# Mutating a helical minibinder against GABARAP

The target, gamma-aminobutyric acid receptor-associated protein (GABARAP): MQNTFTADAVWNDKEMKWEYKDEHPFEKRRAEGEKIRKKYPDRVPVIVEKAPKARVGDLDKKKYLVPSDLTVGQFYFLIRKRIHLRPEDALFFFVNNVIPPTSATMGSLYQEHHEEDFFLYIAYSDESVYGA

The starting binder, 75 residues long: PPPPDPGWRANRRITRRQIRATRRFIRRAFRALRRALRRAARNGDTPEDIAEVFRLLNRIRRLASVLVQLRRRLQ

Both binder helices lay against the target. The first met Phe92 and the loop from Pro87 to Ala90, while the second reached Tyr76, Phe77 and the loop from Ile99 to Thr102. All structures and effects described here came from calculations on the modelled interface, not from experiment. Each variant was compared with the template, the best design up to that point.

## Around target Arg80 and Phe92

The first variant had histidine in place of binder Leu37, which packed on target Arg80, Glu88 and Ala90, and serine in place of Asn58, which hydrogen-bonded to target Thr102. It underperformed by a wide margin in silico. The binder shifted, with His37 hydrogen-bonding to Tyr76 and touching Phe77 and Arg80, while Ser58 only grazed Thr102. The lost bonds to Thr102 may have mattered, but either mutation could have been responsible.

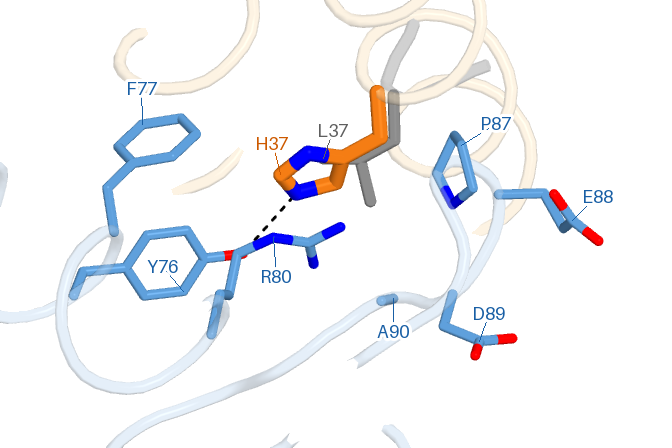
Histidine in place of Leu37 near target Tyr76, Phe77 and Arg80, with the old side chain gray, the new one orange and target residues blue. These views use one predicted model apiece and draw its polar contacts as dashes; a bond that most other predictions lack is treated as absent in the text.

Phenylalanine was tried in place of binder Leu33, which rested on target Phe92. The calculation disfavored it. The ring reached both Phe92 and Ala90, while binder Leu37 lost Ala90, so the added bulk may have disturbed the neighboring packing.

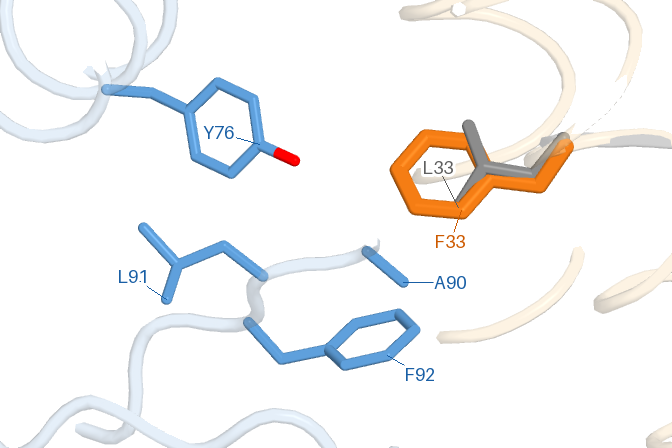
Phenylalanine in place of Leu33, with target Ala90 and Phe92.

Glutamine went in place of binder Arg23, which had no lasting contact with the target. The variant performed on a par with the template. Gln23 made no lasting contact either, which probably explains why the charge mattered little.

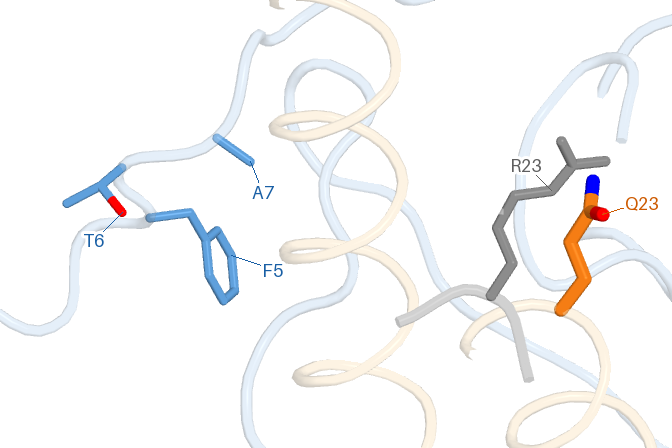
Glutamine in place of Arg23, with target Phe5, Thr6 and Ala7.

Isoleucine in place of Leu33, the binder's contact with target Phe92, underperformed in silico. Ile33 merely brushed Ala90 and Phe92, although binder Phe30 gained target Ser128. Isoleucine branches closer to the backbone than leucine does, so this spot seemed to depend on shape as well as hydrophobicity.

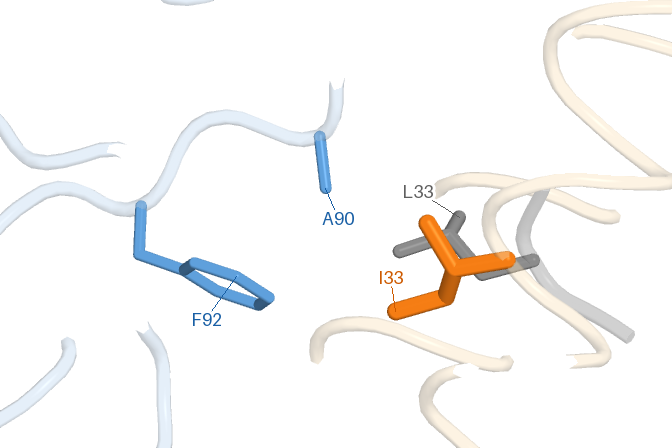
Isoleucine in place of Leu33, with target Ala90 and Phe92.

Binder Leu57 packed among target Tyr76, Phe92 and Thr102. Valine in its place was disfavored by the calculation. Only the Thr102 contact survived and the binder moved, suggesting that valine was too short to reach the aromatic rings.

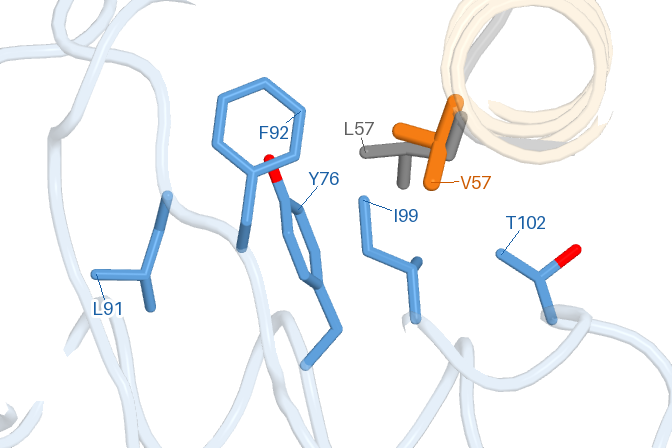
Valine in place of Leu57, with target Tyr76, Phe92 and Thr102.

Another variant put tryptophan in place of binder Leu37, against target Arg80, Glu88 and Ala90. It was strongly disfavored, and no reliable binding arrangement emerged. The large indole may not have fitted beside the loop, though there were no dependable contacts to confirm this.

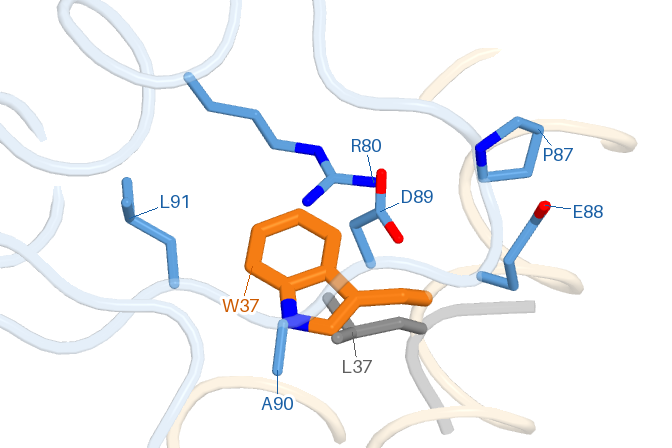
Tryptophan in place of Leu37, with target Arg80, Glu88 and Ala90.

## From target Ser128 across to Phe77 and Thr102

Binder Ile26 lightly touched target Ser128. With tryptophan in its place, the calculation showed no clear preference. Trp26 hydrogen-bonded to Ser128 and packed on it and Val129, while binder Arg23 reached target Phe5. These extra contacts brought no predicted gain, and the template kept isoleucine.

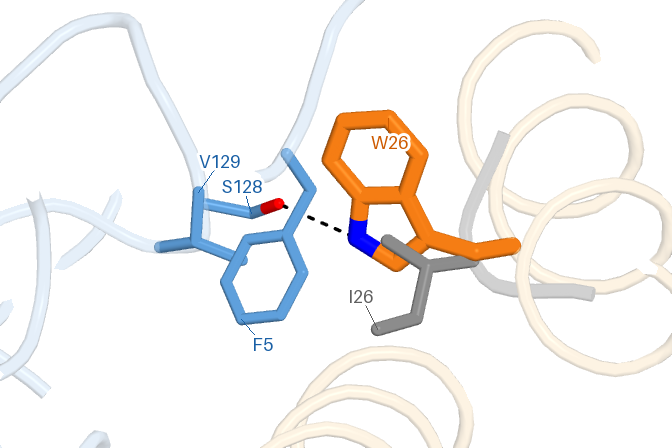
Tryptophan in place of Ile26, with target Phe5, Ser128 and Val129.

Arginine was put in place of binder Phe54, whose ring lay on target Gly73, Phe77 and Thr102. This variant underperformed in silico. The binder adopted a different orientation, leaving Arg54 without a stable partner. A flexible, charged side chain was probably a poor substitute on this largely nonpolar patch.

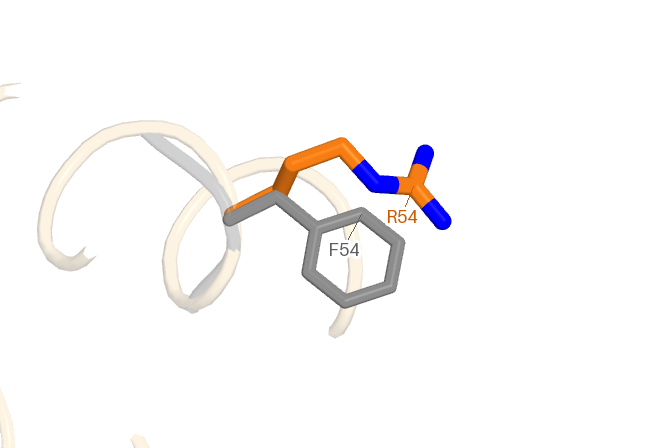
Arginine in place of Phe54, with the old binder overlaid on the new pose and no target residue near enough to draw.

Alanine in place of binder Ile60, which packed on target Phe92, was heavily disfavored by the calculation. The binder shifted, and Ala60 made only a glancing contact with Ile99. A methyl group presumably left too much of Phe92 uncovered.

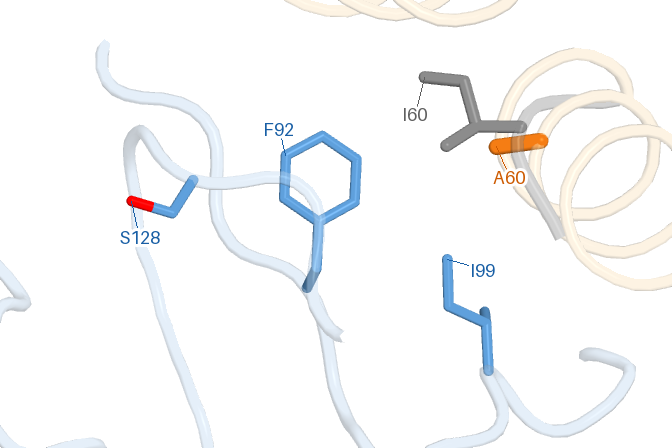
Alanine in place of Ile60, with target Phe92, Ile99 and Ser128.

Binder Arg61 lay along target Ile99, Pro100 and Pro101 and hydrogen-bonded to the Ile99 backbone. Leucine in its place underperformed severely in silico, and the binder could not be placed with confidence. Arginine offers a long stem for packing and a tip that donates hydrogen bonds, and leucine probably lacked both the reach and the donor.

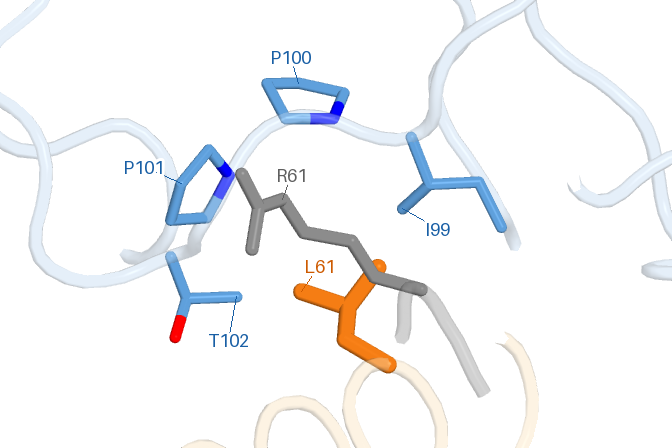
Leucine in place of Arg61, with the target loop from Ile99 to Thr102.

One variant combined tyrosine in place of binder Phe54, on target Gly73, Phe77 and Thr102, with asparagine in place of Leu57, on Tyr76, Phe92 and Thr102. The calculation strongly disfavored the pair. In a shifted complex, Tyr54 kept the ring's partners and added a hydrogen bond to the Gly73 backbone, whereas Asn57 retained only Thr102. The resemblance to Val57 made asparagine the likelier cause, but tyrosine was not tested alone.

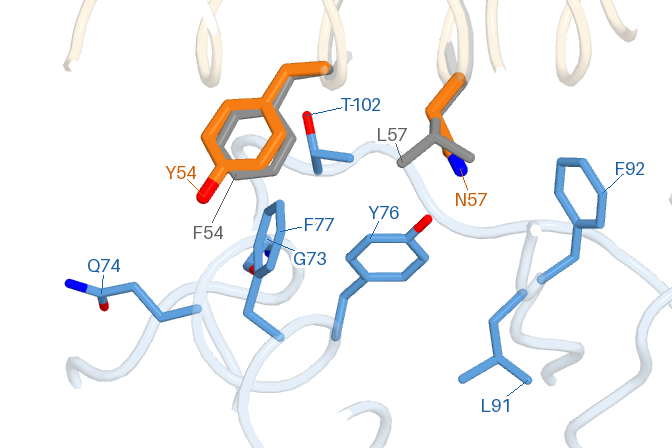
Tyrosine in place of Phe54 and asparagine in place of Leu57, with target Gly73, Tyr76, Phe77, Phe92 and Thr102.

## The interface margins and the Thr102 loop

Lysine in place of binder Ile50, which packed on target Phe77, was paired with phenylalanine in place of Arg71, which had no regular partner. The variant underperformed in silico. The binder sat differently, and neither new residue held on to the target. Losing nonpolar contact with Phe77 was a plausible cause, though the mutations were not separated.

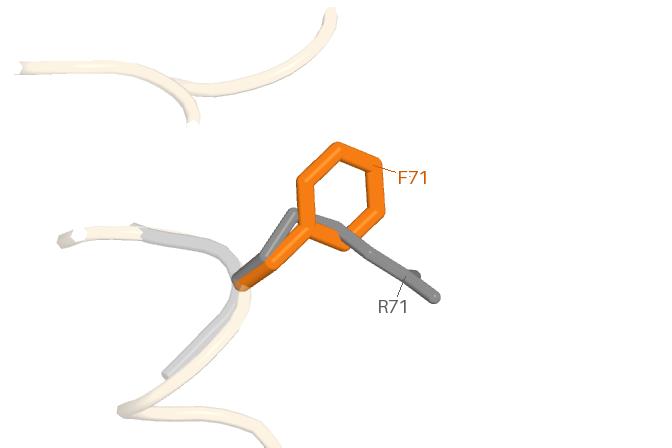
Phenylalanine in place of Arg71, with the old binder overlaid on the new pose and no target residue within drawing range.

Tryptophan in place of binder Arg23, a residue without a consistent target contact, was neither favored nor disfavored. Trp23 just skimmed target Ala132. Like the glutamine result, this suggested a position too peripheral to matter much.

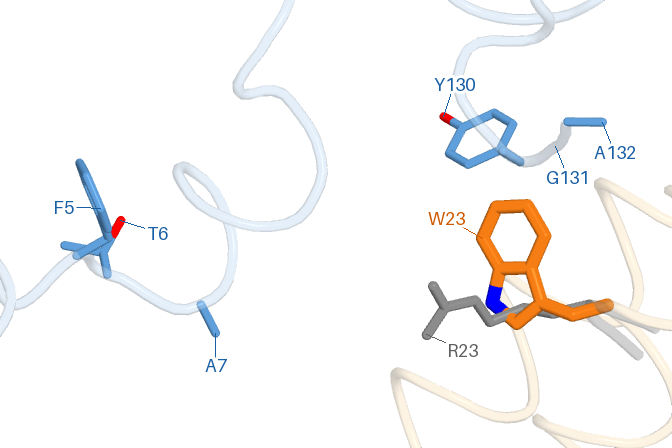
Tryptophan in place of Arg23, with target Phe5, Gly131 and Ala132.

Binder Asn58 hydrogen-bonded to target Thr102, including its backbone. Tyrosine in its place underperformed greatly in silico. The binder shifted, Tyr58 bonded to the backbone of target Asp8 and packed on Trp11, and binder Arg61 lost Pro100. Since the serine variant had also given up the Thr102 bonds, asparagine's compact amide appeared well matched to this loop.

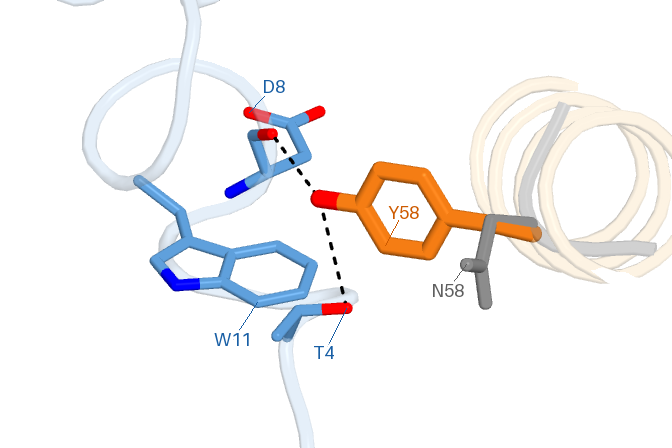
Tyrosine in place of Asn58, with target Thr4, Asp8 and Trp11 and the old binder overlaid on the new pose.

## Between target Val129 and Tyr76

Valine in place of binder Ala64, which scarcely touched target Ser128, came with lysine in place of Arg72, which had no persistent contact. The variant outperformed the starting design in silico and became the template, carrying both mutations forward. Val64 packed on Ser128 and Val129, Lys72 stayed unengaged, and binder Leu37 lost Ala90. Valine may have filled a small gap, but its contribution was not isolated.

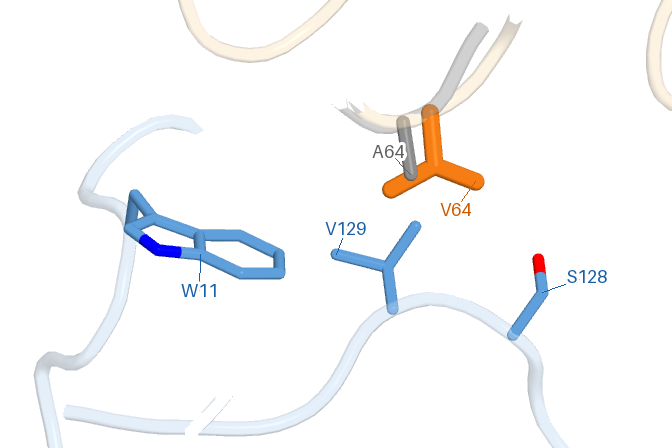
Valine in place of Ala64, with target Trp11, Ser128 and Val129.

On this template, phenylalanine was tried in place of binder Leu57, which contacted target Tyr76, Phe92 and Thr102. It was sharply disfavored by the calculation. Phe57 kept those partners and added Ile99, and binder Leu37 regained Ala90, but Asn58 stopped packing on Thr102. The contacts did not readily explain so large a drop, though the ring may have crowded a space sized for leucine.

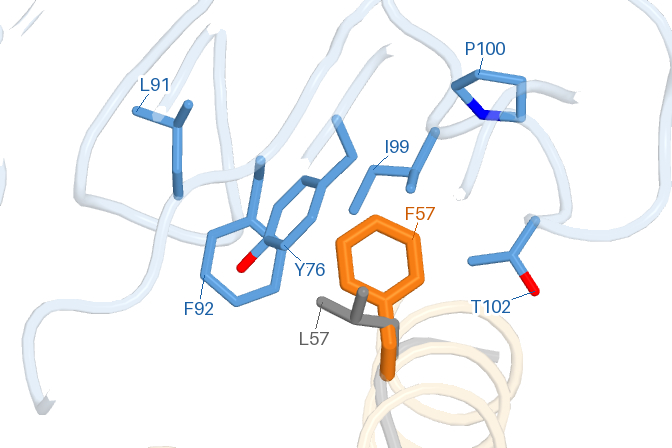
Phenylalanine in place of Leu57, with target Tyr76, Phe92, Ile99 and Thr102.

Glutamine went in place of binder Phe30, which in this template packed on target Phe92. The calculation favored it, and it was kept. Gln30 still lay against Phe92 and also hydrogen-bonded to Ser128, while binder Leu37 gained target Phe77 and Leu67 gained Val129. Glutamine probably suited this boundary because its methylenes could meet the ring while its amide reached the serine.

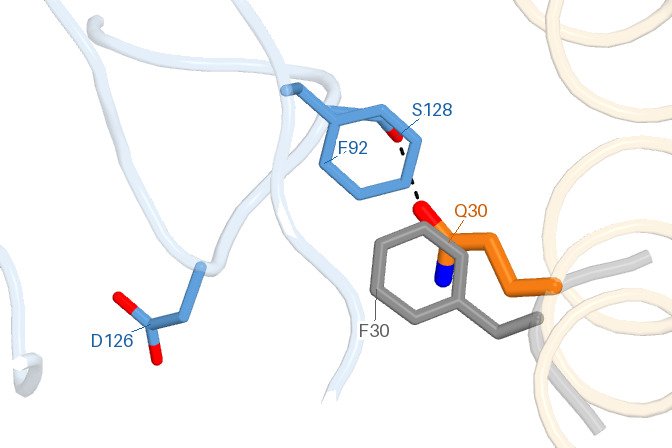
Glutamine in place of Phe30, with target Phe92, Asp126 and Ser128.

## What the target wants from a binder

The best design, which outperformed the start in silico, carried Gln30, Val64 and Lys72: PPPPDPGWRANRRITRRQIRATRRFIRRAQRALRRALRRAARNGDTPEDIAEVFRLLNRIRRLVSVLVQLRKRLQ

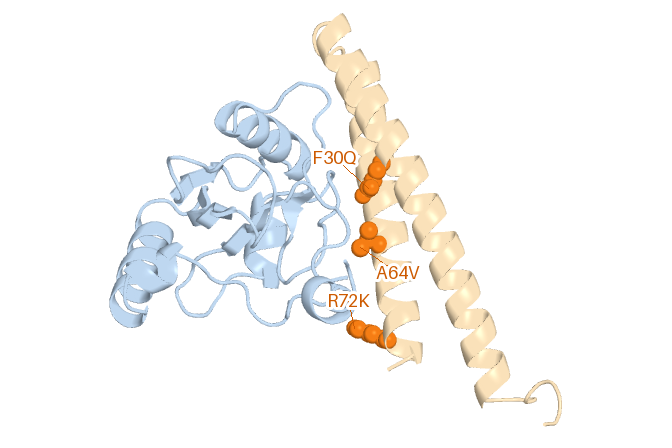
The final complex, with the target pale blue, the binder pale orange and the mutated side chains as orange spheres.

The predictions favored a closely fitted nonpolar core: binder Leu33, Leu57 and Ile60 around target Phe92, with Leu37, Phe54 and probably Ile50 beside Phe77. The target loop from Ile99 to Thr102 called for side chains that hydrogen-bond to its backbone, namely the amide of Asn58 and the long reach of Arg61. Near target Ser128 and Val129, the calculations preferred glutamine at binder position 30 and, tentatively, valine at 64, while positions 23 and 26 tolerated the changes tried.

The predictions argued against larger rings at binder positions 33, 37, 57 and 58, shorter side chains at 57 and 60, and a charge at 54. Additional contacts alone did not ensure better predicted binding, and no variant that displaced the binder was favored.